Interface edits in a nanobody designed against a Moraxella Sel1 repeat family protein

Target, a Sel1 repeat family protein from Moraxella (possibly one domain of it): MYNLAVAYFQGDGIQQNYQKAQAWYQKAADMGHASAKYNLGSMYFYGQGVAANQSHALALWQQAAKQGNAKAAHNIGVYYYKSNLEQNKAAAKQWFLVSCQLGLSDGCIKHDNFDKLTTN

Starting nanobody (VHH): EVQLVESGGGVVQPGRSLRLSCAASGFTLDDYSMHWVRQAPGKGLEWIGNIIVFDIKFYNPSLKSLVTISRDDSTNTLYLQMNSLRAEDTAIYYCARKRRKSPGLGIGNFDSWGKGTLVTVSS

Predicted complex (target, then binder):
């Protein structure tokens, strides 16, 4: 299920098809596949093969992060950071820390340097 | 100075529960991935689980039903709750701090840990 979704998403060995990629990622995500939740979240965030739905994307990324997907945690952090809302800065920093503690070096860099990122 | 001090070990009957403590000083627990590890007599290290920010937790699948990791940020103390103890749970139990920028699960990349506390499960 997951590998087929990746193949349709990339067009690797078959013709690229975002709608079919979404359908197979959804099946894998329903089976609990963390990387499928991460990739499906990205598809909903950017509207690839589905209408864009950023709140659904965030919910999928949170599930993937709680399953150990550091890239999902990093994307949540970026989302809150790019909002430019003061109440979201603490959340952005904490999600970068989650990403860091899950082993993604970019999460550590953004967390450790967060105040430099938000100062102008 | 970073210190981790485990306590709460001792002799316990099979089927009973035990809570271990790990007092941390020199750093804030919430800033690090904190782990519990054990070593049975004559065996290698066995990873029990960890806790990270937002109280997100991961457990060794073989131990998941027996253990719960928690922390109290007001006392900077990490806990391991163990239930339904068996003779094979006899071990020295360690708390350990993972290096920042390391893969988050399993044995390895610890930059600090304590001397351990012995748990003996016997009738």

The site was largely helical. Nanobody CDR2 laid hydrophobic side chains against target K66, Q67, G68, Q94, W95, L97, V98, Q101 and L102, while the CDR1 backbone hydrogen-bonded to target Q101. CDR3 reached target C108, H111 and D112. Residues are numbered sequentially along each chain, without an antibody scheme, and all edits were made in the nanobody. All structures and outcomes were computed, and none was measured experimentally.

(1) V53L+G104P ranked better than the start and became the best design so far. In CDR2, L53 kept the backbone hydrogen bond to target Q101 and the packing against V98, but exchanged packing on L97 and Q101 for Q94. In CDR3, P104 rested on target L102, which glycine had only grazed, while nanobody I56 lost contact with target V98. Leucine's longer reach or a stiffer CDR3 may have helped, but the edits were not tested separately.

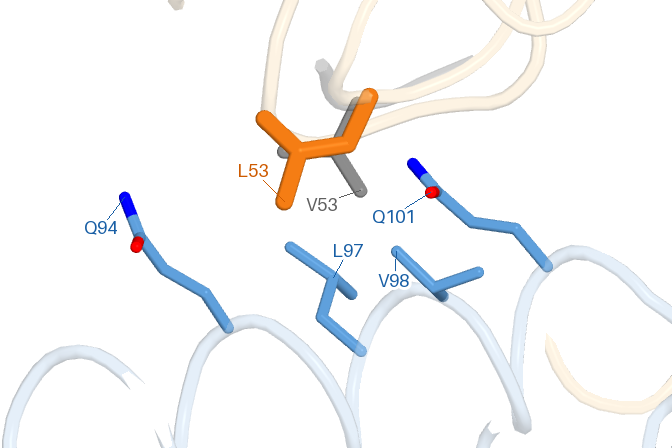
V53L beside target Q94, L97, V98 and Q101, with the old side chain in gray, the new one in orange and target residues in blue. The close-ups each come from a single predicted structure, whose polar contacts are dashed; the text goes by what most predictions agree on, which may be fewer bonds.

(2) R99T+P104G left the ranking about level and was not kept. Nanobody position 99 had no persistent target contact with either side chain. G104 gave up the packing on target L102, while nanobody Y32 regained a backbone hydrogen bond to target Q101. Proline therefore seemed dispensable, although compensating changes may have masked its loss.

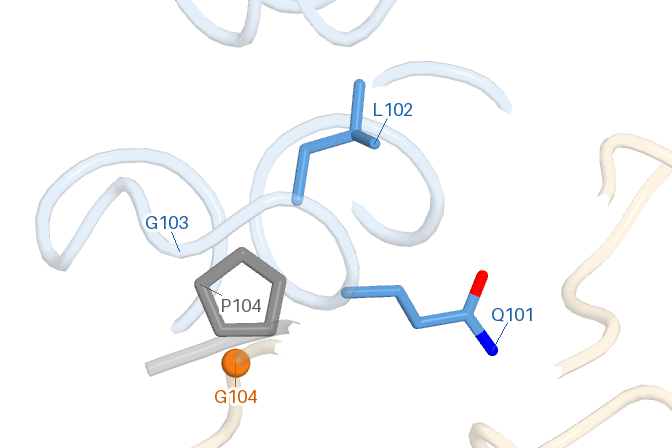
P104G with target Q101, L102 and G103.

(3) With Y32P+L53Y, the modelled interface deteriorated sharply. Nanobody Y32 had only brushed target Q101, whereas L53 had lain against target Q94 and V98. The candidate could not be placed reliably, so its new contacts were unknown. Proline may have distorted CDR1, or tyrosine may have been too bulky to fit against the helix.

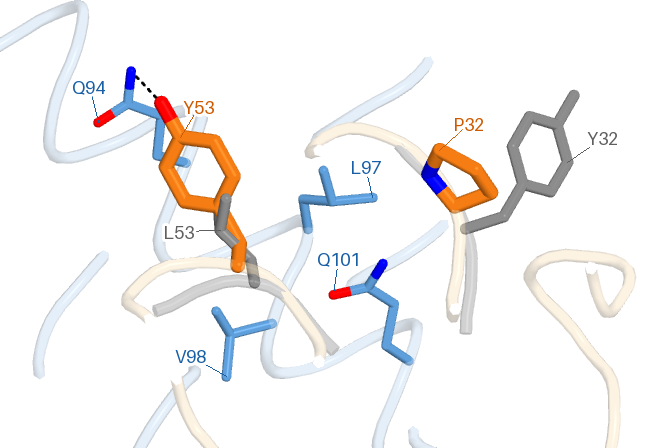
L53Y and Y32P with target Q94, L97, V98 and Q101.

(4) L53V+I56M ranked worse than the best design so far. Nanobody V53 returned to target L97, V98 and Q101 and lost Q94. M56 kept isoleucine's contact with target K66 and added A65 and V98, so wider contact did not mean a better design. Losing leucine's reach or introducing a flexible methionine could each have been responsible.

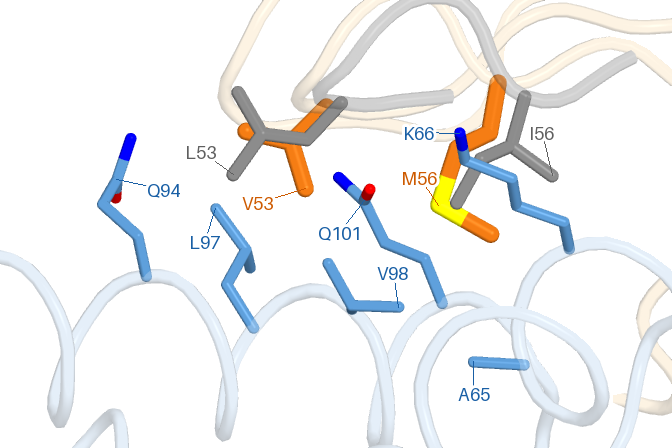
L53V and I56M with target A65, K66, Q94, L97, V98 and Q101.

(5) S102I ranked far worse. The CDR3 serine had made only glancing contact with target G103, and no dependable pose emerged with isoleucine. So marginal a contact did not explain the loss, though a β-branched side chain may have disturbed the shape of the loop.

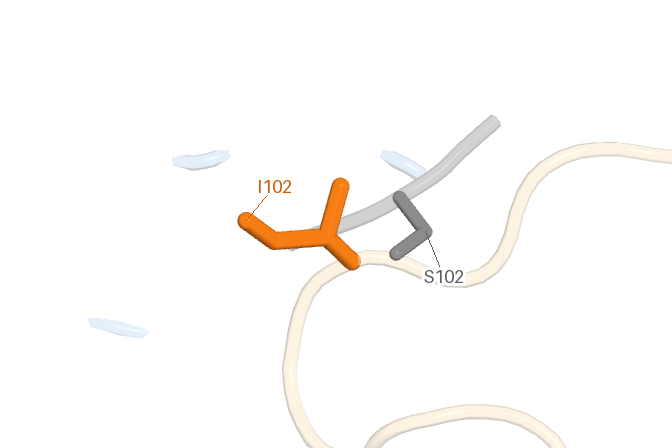
Close-up of S102I in the nanobody.

(6) P104V caused a large deterioration of the modelled interface. Nanobody P104 had sat against target L102, and the valine candidate had no reliable placement. Because glycine had been tolerated alongside R99T, lost packing alone seemed an unlikely cause. The loop may have needed a backbone geometry that proline and glycine adopt more readily than valine.

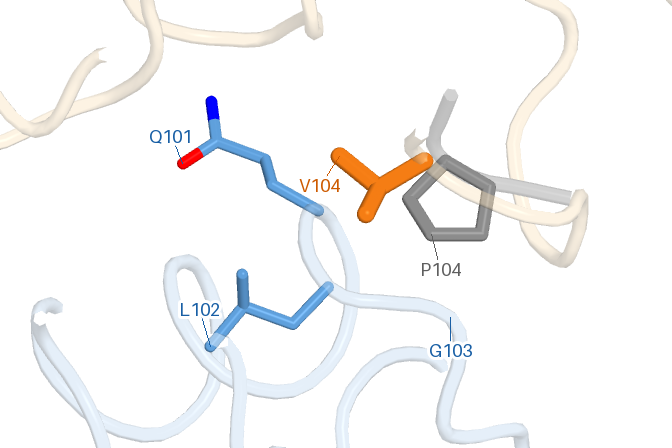
P104V with target Q101, L102 and G103.

(7) The I56D candidate ranked far worse. Nanobody I56 had packed against target K66, and the position of the aspartate could not be established. Although a nearby lysine might suggest a salt bridge, much of its side chain is hydrocarbon. The isoleucine probably supplied nonpolar cover where a carboxylate would be costly to strip of water.

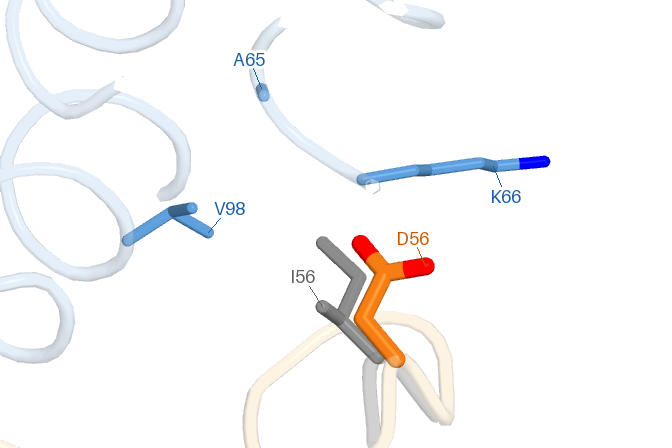
I56D laid onto the earlier design's pose, with target A65, K66 and V98.

(8) Under F54Q+P104L, the modelled interface deteriorated greatly. Nanobody F54 had covered target Q94, W95 and V98, and P104 had met target L102; the new complex was too uncertain to interpret. Glutamine removed an aromatic ring from a largely nonpolar patch, while leucine changed a loop position already sensitive to valine. Either could have accounted for the result.

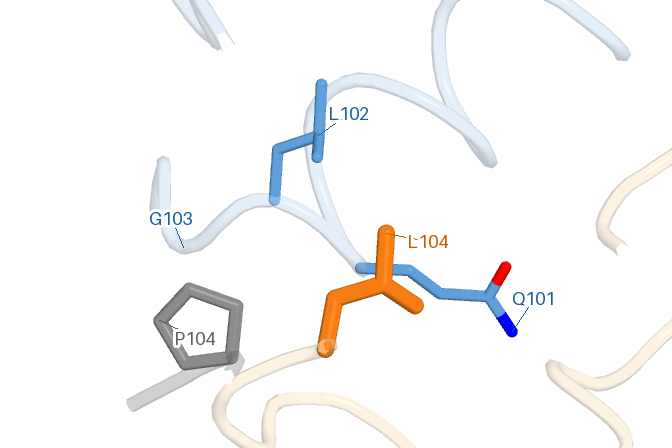
P104L with target Q101, L102 and G103.

(9) L53T+K101V ranked about the same as the best design so far, which was retained. Nanobody T53 kept the backbone bond to target Q101, packed against L97, V98 and Q101, and hydrogen-bonded to Q94. In CDR3, V101 preserved lysine's contact with target C108 and added S105. Threonine's hydroxyl and methyl groups appeared to suit this mixed surface, although opposing effects of the edits could not be excluded.

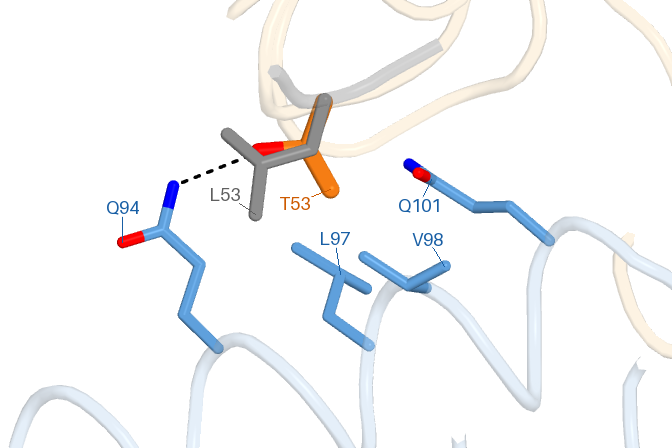
L53T with target Q94, L97, V98 and Q101.

(10) I52N+K101H ranked far worse. Nanobody I52 had lain against target Q101 and L102, and nanobody K101 against target C108, but no trustworthy arrangement was obtained after the edits. A polar amide plausibly made a poor partner for target L102. The rigid histidine ring may also have fitted badly, and the effects could not be separated.

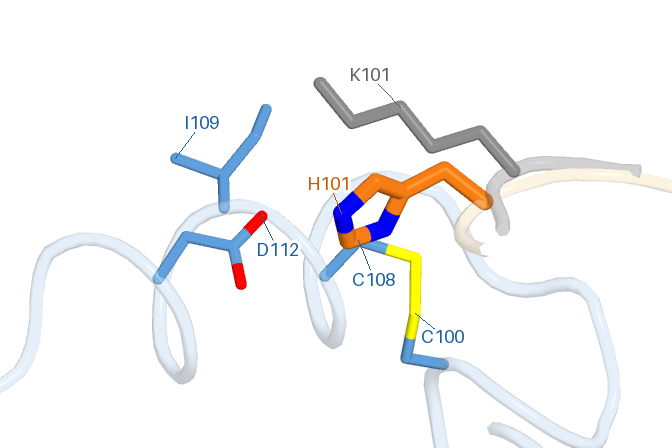
K101H laid onto the earlier design's pose, with target C100, C108, I109 and D112.

(11) With L53N alone, the modelled interface deteriorated severely. Leucine had packed against target Q94 and V98 and bonded through its backbone to Q101, whereas the asparagine candidate could not be positioned with confidence. Asparagine is close to leucine in size but lacks the methyl groups of leucine, valine and threonine, which suggested a need for nonpolar surface against target V98.

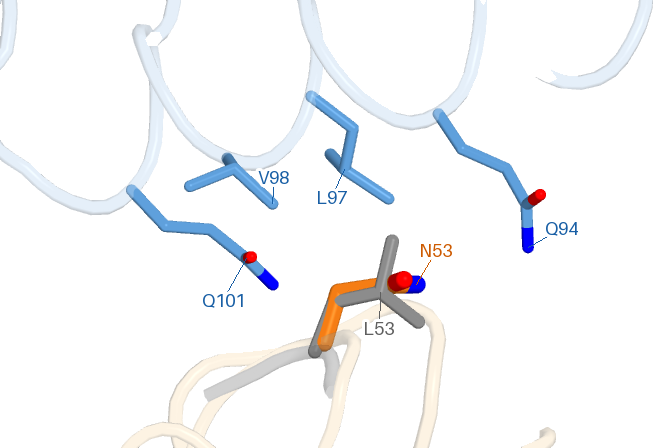
L53N with target Q94, L97, V98 and Q101.

(12) S33Q ranked far worse. This CDR1 serine had only skimmed target Q101, and the candidate yielded no reliable complex. Lost contact offered little explanation. The longer glutamine may instead have crowded target Q101, which the CDR1 and CDR2 backbones held by hydrogen bonds.

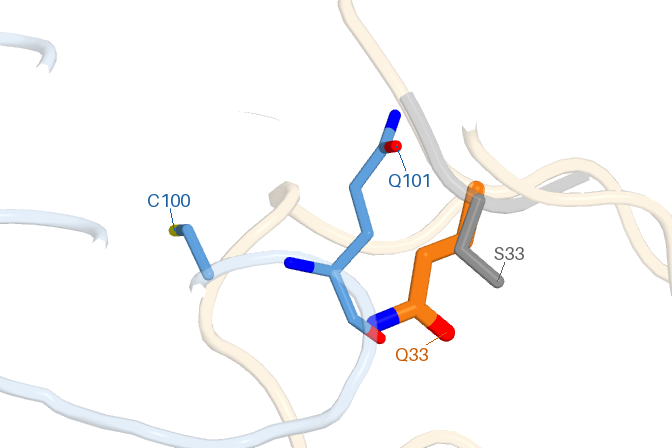
S33Q laid onto the earlier design's pose, with target C100 and Q101.

(13) K101G ranked far better and was carried forward. The nanobody lysine had packed against target C108, whereas glycine formed a backbone-to-backbone hydrogen bond with target C100. Having no side chain and greater torsional freedom, glycine probably let CDR3 approach the helix closely enough to make this bond. Neither lysine nor the valine of candidate 9 had formed it.

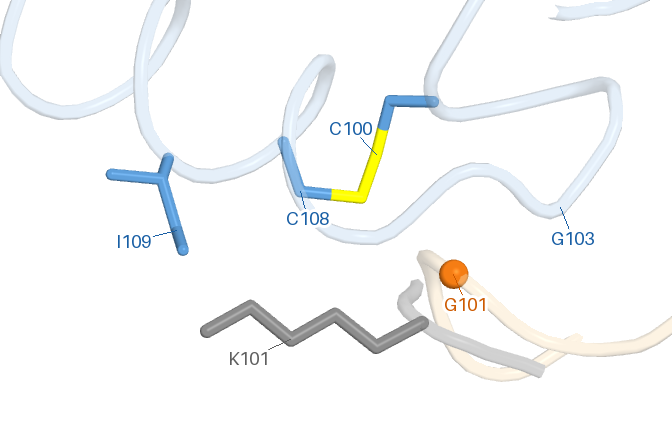
K101G with target C100, G103, C108 and I109.

(14) D30S improved the modelled interface and joined the best design so far. Both aspartate and serine at this CDR1 position bonded to target Q101 through the backbone, so the contacts did not explain the gain. Removing a negative charge near the interface may have lowered the cost of displacing water.

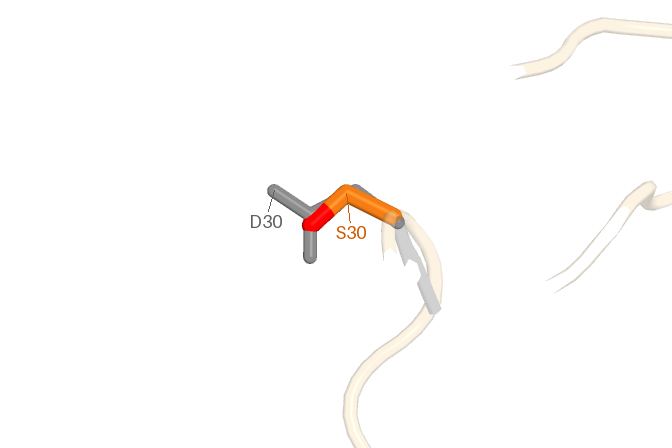
Close-up of D30S in the nanobody.

(15) L53N, now made in the design carrying G101 and S30, ranked worse. Nanobody N53 retained leucine's packing on target L97 and V98 and its backbone bond to Q101, and replaced the packing on Q94 with a hydrogen bond. That bond apparently did not repay the loss of hydrophobic surface. The penalty was milder than in candidate 11, perhaps because the intervening edits held the pose more securely.

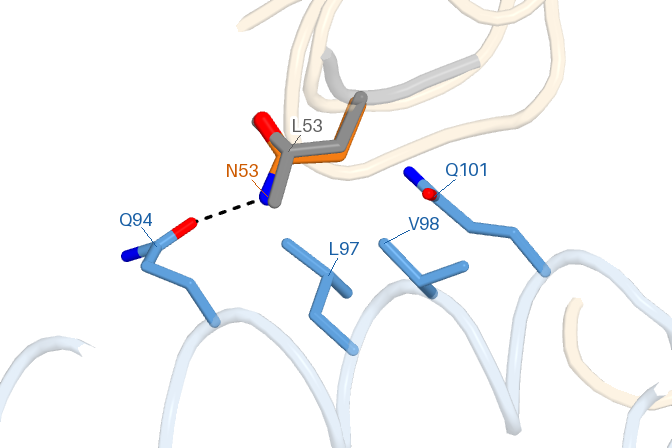
L53N beside target Q94, L97, V98 and Q101.

(16) D31A+I52G led to a steep deterioration of the modelled interface. Nanobody D31 had bonded to target Q101 through its backbone, and I52 had covered target Q101 and L102; the candidate's own contacts could not be assigned. Alanine could in principle keep a backbone bond, whereas glycine could not replace isoleucine's packing. I52G was thus the likelier cause, though it was not isolated.

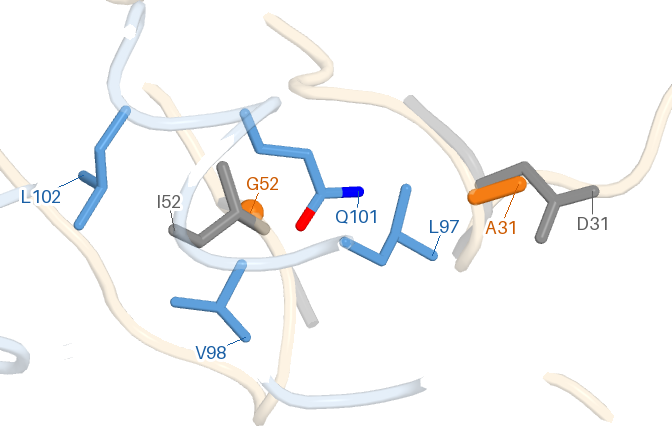
I52G and D31A laid onto the earlier design's pose, with target L97, V98, Q101 and L102.

(17) S102Y left the ranking essentially unchanged and was not adopted. The nanobody serine had lightly touched target Q101, L102 and G103, and tyrosine added only a similarly faint contact with C100. Tolerance of so large a residue argued against bulk alone as the problem with S102I. Branching may have mattered, or the neighbouring G101 may since have made CDR3 more accommodating.

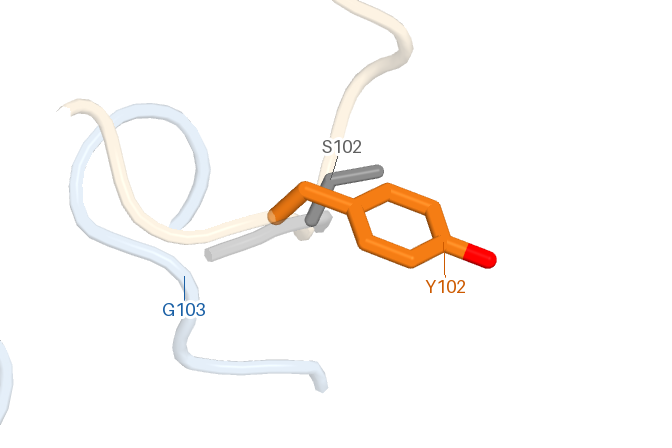
S102Y with target G103.

The best design overall carried D30S+V53L+K101G+G104P. It ranked far better than the start, and its interface was predicted with confidence.

Final nanobody: EVQLVESGGGVVQPGRSLRLSCAASGFTLSDYSMHWVRQAPGKGLEWIGNIILFDIKFYNPSLKSLVTISRDDSTNTLYLQMNSLRAEDTAIYYCARKRRGSPPLGIGNFDSWGKGTLVTVSS

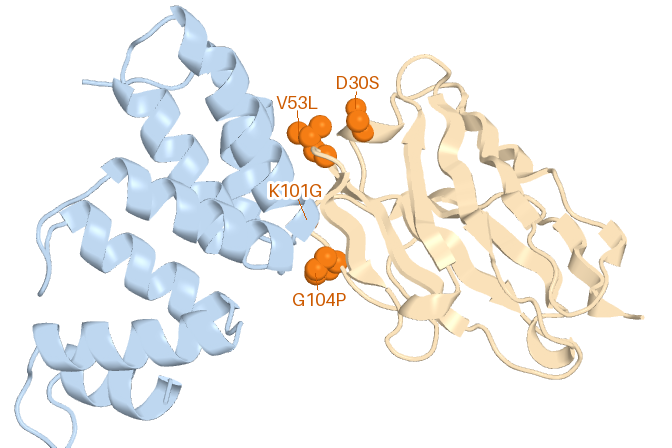
The whole final complex, with the target in pale blue, the nanobody in pale orange and side chains that differ from the start as orange spheres.

Against this target, the predictions favored a hydrophobic CDR2 face. Nanobody I52 covered target Q101 and L102, L53 covered Q94, L97 and V98, and F54 covered Q94, W95 and V98. Nanobody I56 and the unedited F58 met target K66, with F58 extending to Q67, G68 and L102. A medium aliphatic side chain appeared best at position 53, although threonine was tolerated in a paired edit.

Around that face, the predictions favored backbone hydrogen bonds, from nanobody positions 30, 31 and 53 to target Q101 and from nanobody position 101 to target C100. Serine was preferred to aspartate at 30, and glycine was strongly preferred to lysine at 101. Nanobody R100, never varied, packed against target C100, hydrogen-bonded to H111 and formed a salt bridge with D112, while P104 rested on target L102.

In the nanobody, the predictions disfavored asparagine at 53, aspartate at 56, glutamine at 33, isoleucine at 102 and valine at 104. Paired edits argued less certainly against removing the hydrophobic side chains at 52 and 54, or introducing proline at 32, tyrosine at 53, histidine at 101 or leucine at 104. Overall, they favored keeping CDR2 nonpolar and using small residues where the loop backbones approached the target.